The target is a DUF4258 domain-containing protein from an Actinomycetes bacterium, possibly a single domain of it: MEKADQEAAFGWAFSQSHVIFRFHADIEMRYDQLTKDDVMRAGKSCEVLEDYPTRSEGRTKVLLGFIGPDEPVHIVANVRLFESDLSNRVEIVTVYRPEPPRWVDERTRGRK

The starting binder is a 112-residue nanobody: EVQLVESGGGLVQAGGSLRLSCVASGIILSTKGLAWYRQPPGNERDWVATIAYDSPDYADSVKGRFTVSRDNAKNTLYLQMNSLEPEDTATYYCWDQKNRIWGQGTLVTVSS

A model of the two together, with the target as the first chain:
């Protein structure tokens, strides 16, 4: 699946509320004062930044979204099931604001 | 030159309607995150509406009265504003998430 097709599929999943938040994601969002509504809206127009295999069924993606014009967030999502499209539910592992030194801007990892 | 240009603003009586346009030149409007913001006199910019693909979202204050839409063939984003109220008086700006650019704004004045 090409990057643009994946991004459209995530947009669809977020727009249909085919998204589940992991318990720790809820906790981290409260600490960062991020609401589920903000995250759901940010996910509709997300960009896929990183894509990792998992030990379980699927892949972990780092998505870039915006909760405001200068407010990027990263949404770490697991796509469950064997190589399935996003018609299955998307699991939100964590959400965070990208900041130095780990991220030098909203798209670029910093050096170790 | 890359720019977004808003138009369609003006003076209108309360209860009236206006249709704003945002035309892009030098770029193609994003199919993902496009938004309208407004800045009331002496205040900060407030979010009004977003459209991601075919999925619109609205601020509570305009829901049911405003409609955001896009015409890809004309490279234009629209905001249909109905049942206007004096509190809708503001400079309206369009914003393209992909390119992270703003338009120059169009003034809407709603008189009682």
């Amino acid at each position: 699946m090409e990057k643009a097709d994946q991004e459209a599929a995530f947009g669809w999943a977020f727009s249909q509320s085919h998204v589940i938040f992991r318990f720790h994601a809820d906790i981290e969002m409260r600490y960062d004062q991020l609401t589920k509504d903000d995250v759901m809206r940010a996910g509709k127009s997300c960009e896929v930044l990183e894509d990792y295999p998992t030990r379980s069924e699927g892949r972990t993606k780092v998505l870039l979204g915006f909760i405001g014009p200068d407010e990027p967030v990263h949404i770490v999502a697991n796509v469950r099931l064997f190589e399935s499209d996003l018609s299955n539910r998307v699991e939100i592992v964590t959400v965070y604001r990208p900041e130095p030194p780990r991220w030098v801007d909203e798209r670029t990892r910093g050096r170790k | 030159e890359v720019q977004l240009v808003e138009s369609g603003g003006g003076l209108v009586q309360a209860g009236g309607s206006l249709r704003l346009s945002c035309v892009a030149s030098g770029i193609i409007l994003s199919t993902k995150g496009l938004a309208w913001y407004r800045q009331p006199p002496g205040n900060e910019r407030d979010w009004v509406a977003t459209i991601a693909y075919d999925s619109p979202d609205y601020a509570d204050s305009v829901k049911g009265r405003f409609t955001v839409s896009r015409d890809n063939a004309k490279n234009t984003l629209y905001l249909q504003m109905n049942s206007l109220e004096p509190e809708d008086t503001a400079t309206y700006y369009c914003w393209d998430q992909k390119n992270r650019i703003w338009g120059q704004g169009t003034l809407v004045t709603v008189s009682s």

Residues are numbered sequentially along each chain, not by an antibody scheme. All structures and binding outcomes here are computed predictions, not experimental observations.

The nanobody's CDR1 and CDR2 loops sit against a largely helical patch of the target that includes Glu7, Ala8, Arg41, Lys44 and Ser45. CDR3 reaches target Phe66 and the acidic Asp70 and Glu106. The framework also takes part: binder Trp47 rests on target Arg41, while binder Tyr37 and Trp102 join CDR3's Trp95 around target Pro69. Each candidate changes the binder and is compared with the incumbent, the best design so far.

In CDR3, Gln97 hydrogen-bonds to target Ser45, Arg100 forms salt bridges with target Asp70 and Glu106, and both lie against target Phe66. Is it correct to say that p.Gln97Ser/p.Arg100Pro outperforms the starting design?

Prediction: Incorrect; it underperforms badly, with no reliable binding pose. Shorter reach and lost charge are plausible causes, but the changes cannot be judged separately here.

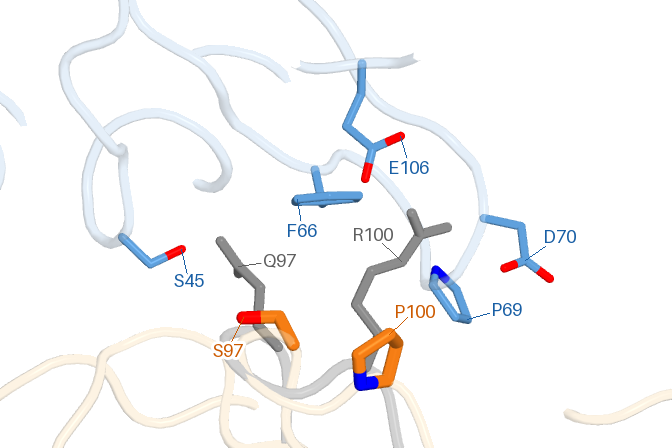
The p.Gln97Ser/p.Arg100Pro candidate is overlaid on the earlier pose near target Ser45, Phe66, Asp70 and Glu106, with old side chains gray, new ones orange and target residues blue. In every panel, a dashed line is a polar contact in that particular model; the text follows the consensus of the predictions, so the two can differ.

Is p.Arg100Leu alone, which puts a hydrocarbon side chain beside those target acids, likely to strengthen binding?

Prediction: No, it probably weakens it greatly. No convincing pose emerges. Leucine could suit target Phe66 but cannot form salt bridges, suggesting that charge matters here.

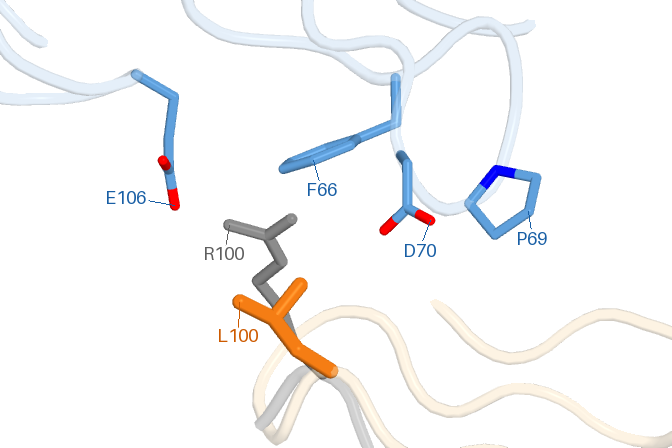
The p.Arg100Leu change is shown with target Phe66, Asp70 and Glu106.

In CDR1, Ile28 has no consistent contact, while Lys32 pairs with target Glu7, rests on Ser45 and hydrogen-bonds to the Cys46 backbone. How would you rate p.Ile28Thr/p.Lys32Leu?

Prediction: Harmful, most likely. Thr28 stays uninvolved, and Leu32 lies against target Glu7 and Glu47 without complementing their charge. Some CDR2 contacts with target Arg41 and Lys44 also disappear. Losing lysine is the likelier cause, though this pair does not isolate it.

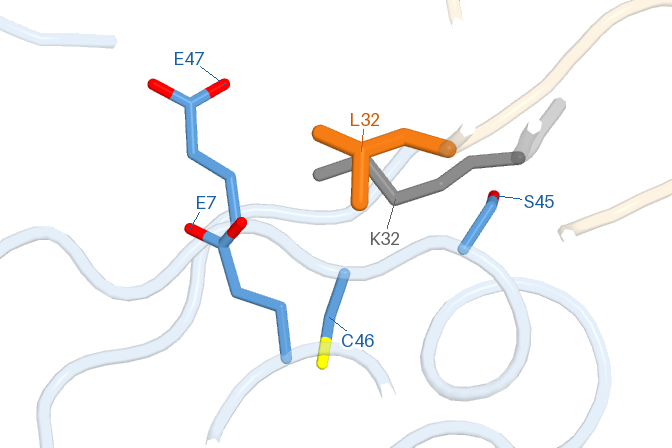
The p.Lys32Leu change is shown with target Glu7, Ser45, Cys46 and Glu47.

Does p.Lys32Gly, removing the side chain that reaches target Glu7 and Cys46, make the binder stick better?

Prediction: No, it makes binding worse. Gly32 only grazes target Lys44 and Ser45, and the missing salt bridge and hydrogen bond probably account for the decline.

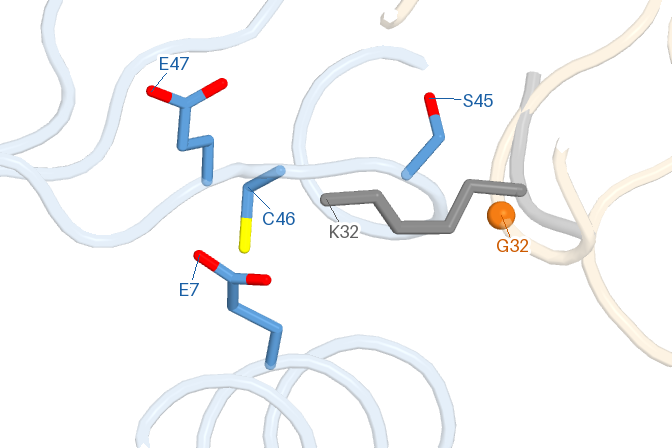
The p.Lys32Gly change is shown with target Glu7, Ser45 and Cys46.

Is it correct to say that p.Lys32Ile, with a branched side chain replacing the partner of target Glu7, beats the incumbent?

Prediction: Incorrect; it falls far behind and has no dependable pose. Like leucine and glycine, isoleucine lacks lysine's charged tip. Its branching near the backbone may add a poor fit.

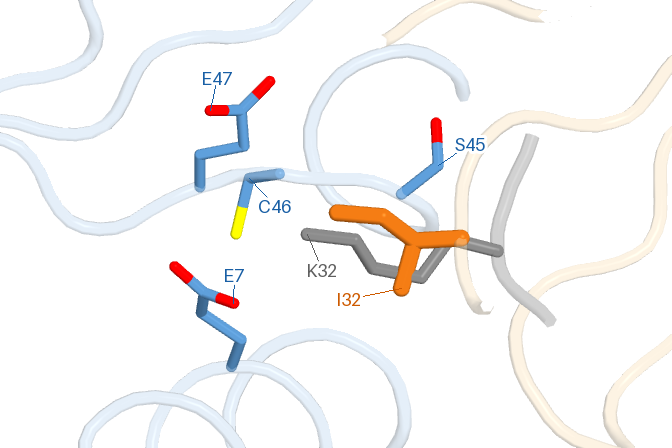
The p.Lys32Ile change is shown with target Glu7, Ser45 and Cys46.

In CDR2, Ser55 hydrogen-bonds to target Lys44, which Pro56 just brushes. Is p.Ser55Glu/p.Pro56Ala likely to strengthen binding?

Prediction: No, it probably weakens it severely, leaving the pose uncertain. Glutamate may be unsuited to this spot, or the loop may need proline's rigidity; either could be responsible.

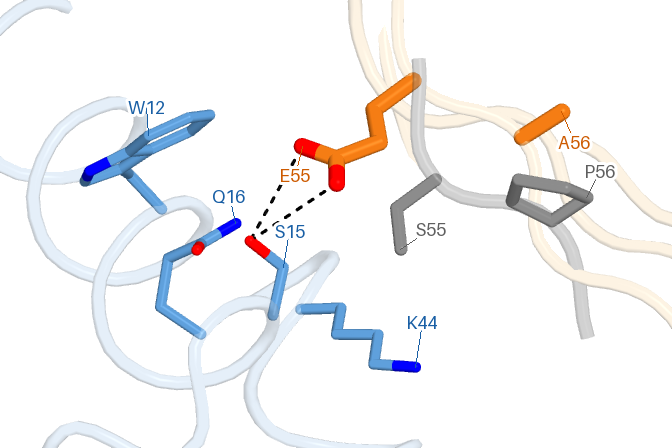
The p.Ser55Glu/p.Pro56Ala changes are shown with target Trp12, Ser15 and Lys44.

Also in CDR2, Thr50 makes no lasting contact. How would you rate p.Thr50Ser/p.Ser55Tyr, which also replaces the serine bonded to target Lys44?

Prediction: Beneficial, most likely, and this candidate becomes the incumbent. Tyr55 spreads across target Gly11, Trp12 and Ser15, while Ser50 only skims Arg41. Binder Tyr53 gains packing on target Gly11, and binder Asp57 on Lys44. A ring lying over the helix surface that glycine leaves open could explain the gain, although Ser50 may contribute.

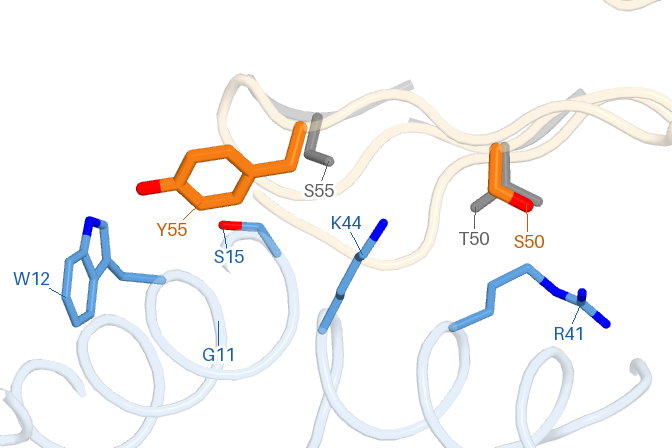
The p.Thr50Ser/p.Ser55Tyr changes are shown with target Gly11, Trp12, Ser15, Arg41 and Lys44.

Binder Tyr53 now covers target Ala8 and Gly11 and hydrogen-bonds to the Ala8 backbone, next to Tyr55's patch. Does p.Tyr53Trp/p.Tyr55Arg make the binder stick better?

Prediction: No, it makes binding worse. Trp53 meets target Glu7 and Ala8 without the hydrogen bond, and Arg55 keeps only Trp12. Binder Trp95 gains target Phe66, but CDR2 loses packing on Arg41 and Lys44. Together, the replacements seem to fit the helix less closely.

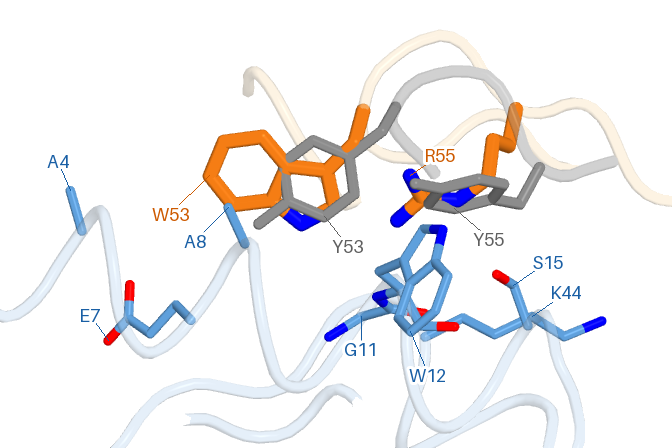
The p.Tyr53Trp/p.Tyr55Arg changes are shown with target Glu7, Ala8, Gly11 and Trp12.

In the incumbent, Arg100 still pairs with target Asp70 and Glu106. Is it correct to say that p.Arg100Lys performs better?

Prediction: Correct; it outperforms the incumbent and takes its place. Lys100 retains only the Glu106 salt bridge, and binder Gln97 loses its hydrogen bonds to target Ser45. The positive charge survives, but the contacts do not explain the improvement.

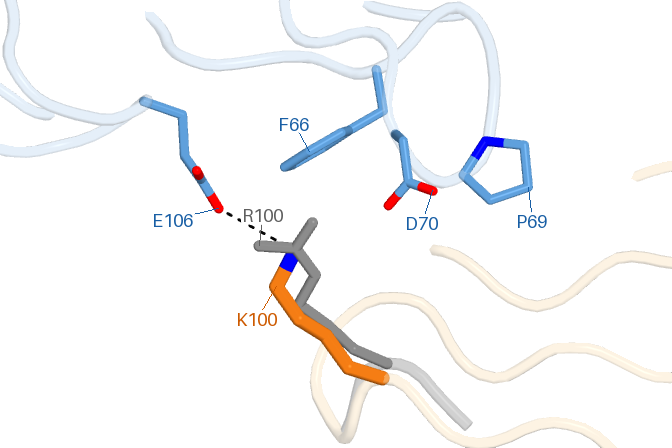
The p.Arg100Lys change is shown with target Phe66, Asp70 and Glu106.

Asp57 in CDR2 lies against target Arg41 and Lys44, forming a salt bridge with the latter. Is p.Asp57Thr likely to strengthen binding?

Prediction: No, it probably weakens it sharply, and no credible pose is found. Neutral threonine presumably cannot stand in for an acid between these basic residues.

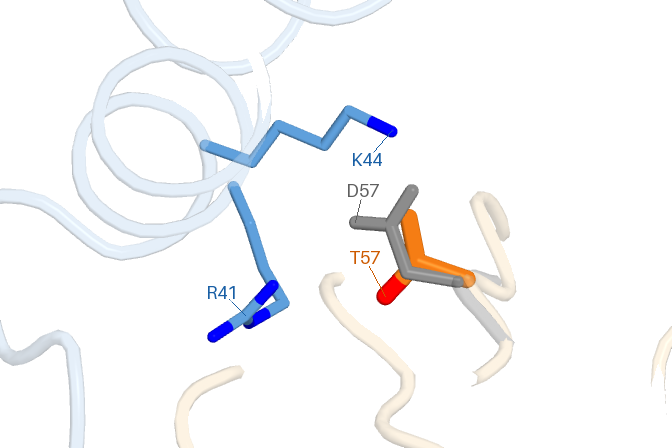
The p.Asp57Thr candidate is overlaid on the earlier pose beside target Arg41 and Lys44.

Binder Ser50 lightly touches target Arg41, and Lys100 pairs with target Glu106. How would you rate p.Ser50Trp/p.Lys100Trp?

Prediction: Very harmful, most likely, with no settled pose. Crowding at position 50, lost charge at 100, or both could be the cause.

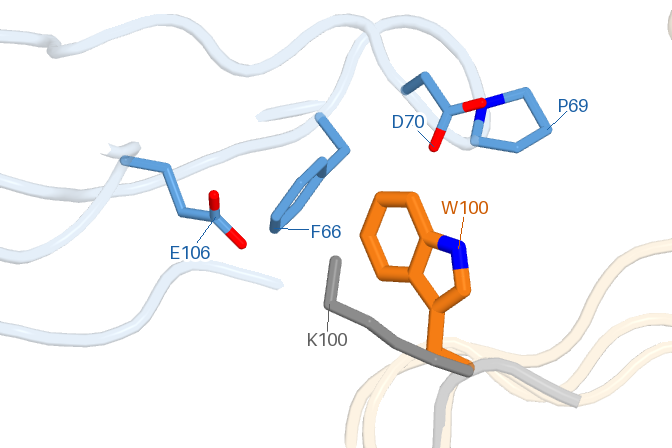
The p.Lys100Trp change is shown near target Phe66, Asp70 and Glu106, with the candidate overlaid on the earlier pose.

Does p.Lys100Tyr, offering target Glu106 a hydroxyl in place of an amine, make the binder stick better?

Prediction: No, it makes binding much worse. Tyr100 does hydrogen-bond to target Glu106 and rest on Phe66, and binder Gln97 regains a bond to target Ser45. These apparently cannot make up for the salt bridge.

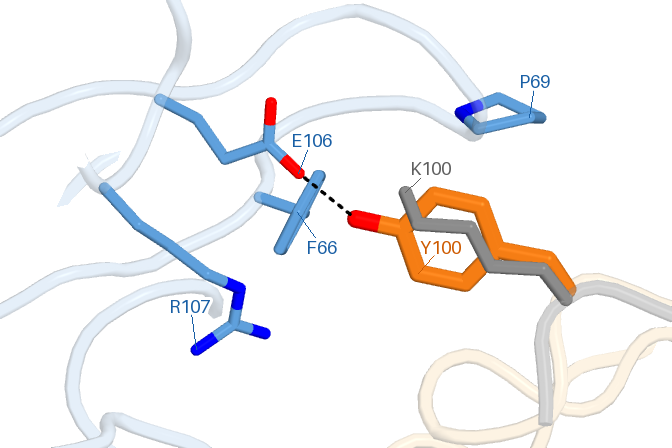
The p.Lys100Tyr change is shown with target Phe66, Glu106 and Arg107.

Is it correct to say that p.Lys100Thr, a small polar replacement for the partner of target Glu106, outperforms the incumbent?

Prediction: Incorrect; it underperforms by a wide margin. Thr100 holds no stable contact, although binder Trp95 gains target Phe66 and Gln97 bonds to Ser45 again. As with leucine and tyrosine, the missing positive charge is the likely problem.

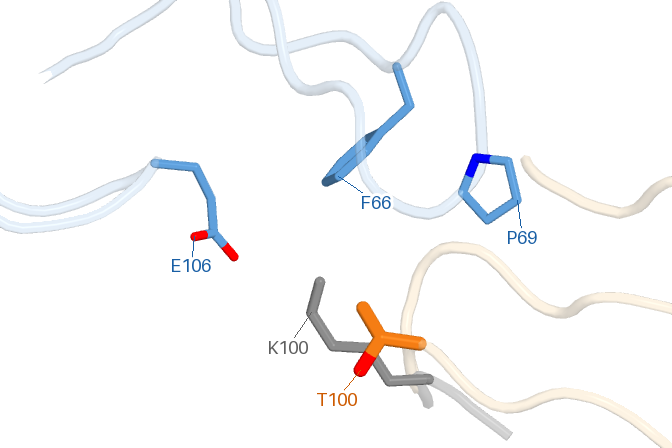
The p.Lys100Thr change is shown with target Phe66, Pro69 and Glu106.

The incumbent's Gln97 rests against target Phe66. Is the similarly shaped p.Gln97Glu likely to strengthen binding?

Prediction: No, it probably weakens it greatly, and the pose becomes unreliable. Glutamate loses the amide's hydrogen-bond donor and brings negative charge near target Asp70, either of which could be costly.

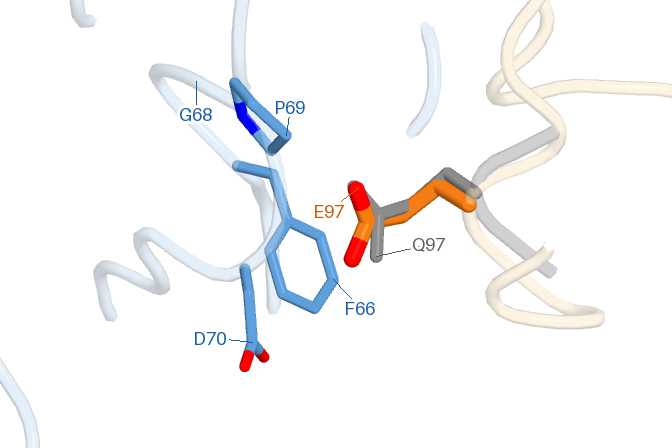
The p.Gln97Glu change is shown with target Phe66, Pro69 and Asp70.

Gly33 in CDR1 makes only glancing contact with target Ser45. How would you rate p.Gly33Ala?

Prediction: Neutral, most likely, so the incumbent keeps glycine. Ala33 touches target Ser45 just as lightly, and binder Gln97 gains a hydrogen bond to the target's Pro69 backbone. A methyl group seems to fit without adding much.

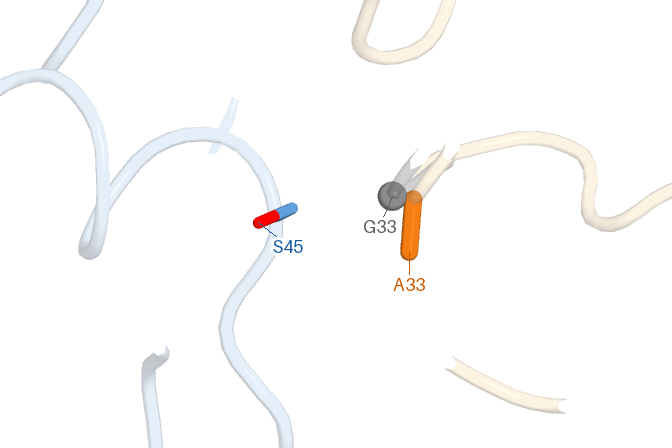
The p.Gly33Ala change is shown with target Ser45.

Ala52 in CDR2 nestles against target Lys44 and Ser45. Does p.Ala52Val make the binder stick better?

Prediction: No, it makes binding far worse, with no trustworthy pose. The space against this helix is probably too tight for a branched side chain.

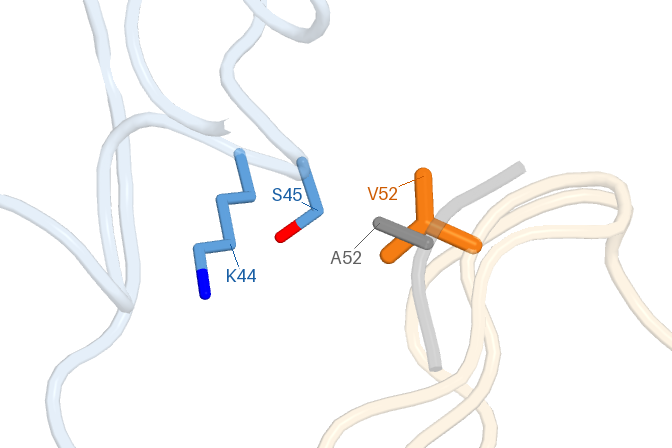
The p.Ala52Val change is shown with target Lys44 and Ser45.

Binder Tyr55 covers target Gly11, Trp12 and Ser15. Is it correct to say that p.Tyr55Leu outperforms the incumbent?

Prediction: Incorrect; it underperforms heavily. Leu55 scarcely reaches target Gly11 and Ser15, while binder Ala52 loses packing on target Lys44, and Asp57 on Arg41. This single change supports tyrosine's part in the earlier gain, and suggests that its broad ring matters more than hydrophobicity alone.

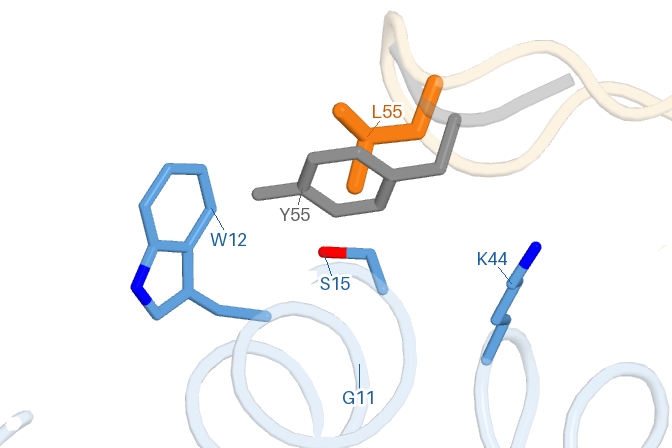
The p.Tyr55Leu change is shown with target Gly11, Trp12, Ser15 and Lys44.

Binder Tyr53 lies over target Ala8 and Gly11. Is p.Tyr53Leu likely to strengthen binding?

Prediction: No, it probably weakens it drastically, and no clear pose results. Leucine may lack the reach and flat face needed to cover these small helix residues.

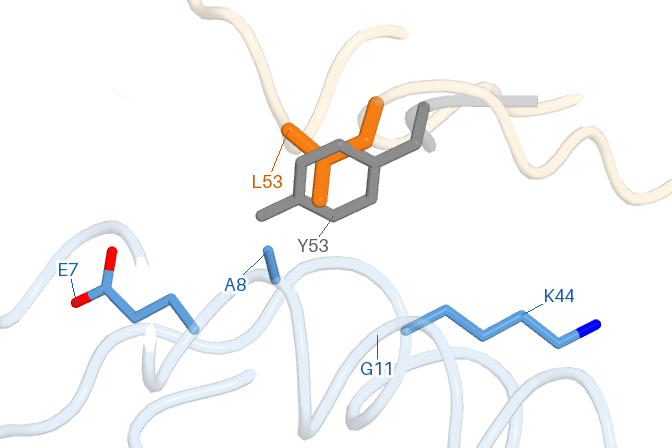
The p.Tyr53Leu change is shown with target Glu7, Ala8 and Gly11.

How would you rate p.Gly33Asp/p.Tyr53Phe, which adds an acid where glycine skims target Ser45 and removes the hydroxyl from the ring over Ala8 and Gly11?

Prediction: Very harmful, most likely. Asp33 presses on target Ser45, and Phe53 keeps Ala8 but loses Gly11. Binder Gln97 and Lys100 gain a backbone hydrogen bond and a salt bridge, respectively, with target Asp70, yet the design still suffers. The added acid or the missing hydroxyl could be to blame.

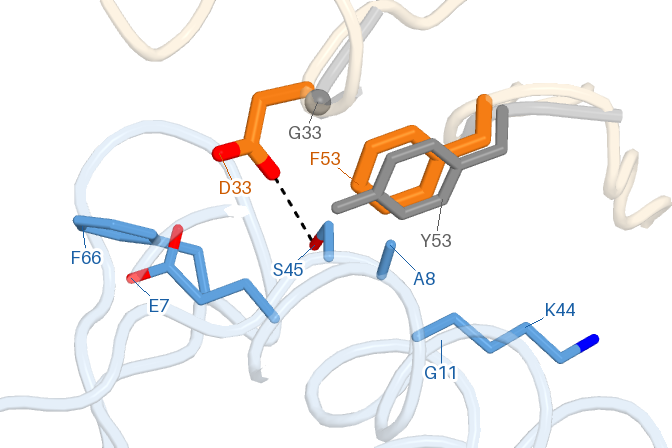
The p.Gly33Asp/p.Tyr53Phe changes are shown with target Ala8, Gly11 and Ser45.

The best design overall carries p.Thr50Ser/p.Ser55Tyr/p.Arg100Lys. It is predicted to bind far better than the start, with moderate confidence in the modelled interface.

Its sequence is: EVQLVESGGGLVQAGGSLRLSCVASGIILSTKGLAWYRQPPGNERDWVASIAYDYPDYADSVKGRFTVSRDNAKNTLYLQMNSLEPEDTATYYCWDQKNKIWGQGTLVTVSS

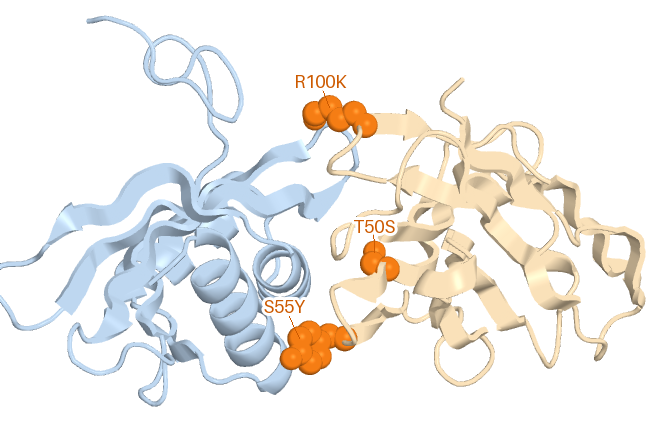
The whole final complex shows the target in pale blue, the binder in pale orange and the side chains that differ from the start as orange spheres.

For this target, the predictions favor well-placed charges on the binder: lysine at 32 for target Glu7, aspartate at 57 for target Arg41 and Lys44, and a positive residue at 100 for target Glu106, with lysine ahead of arginine. They also favor tyrosines at 53 and 55 to cover the target helix from Ala8 to Ser15, a small alanine at 52, and glutamine at 97 beside target Phe66. Position 33 accepts glycine or alanine, while the separate value of Ser50 is unresolved. Binder Tyr37, Trp95 and Trp102 around target Pro69, and Trp47 on target Arg41, persist in the final interface but are untested.

The predictions argue against neutralizing those charges, swapping either CDR2 tyrosine for leucine, enlarging position 52 or putting an acid at 97. They also warn against judging by new contacts alone, since several candidates gain them and are still expected to bind worse.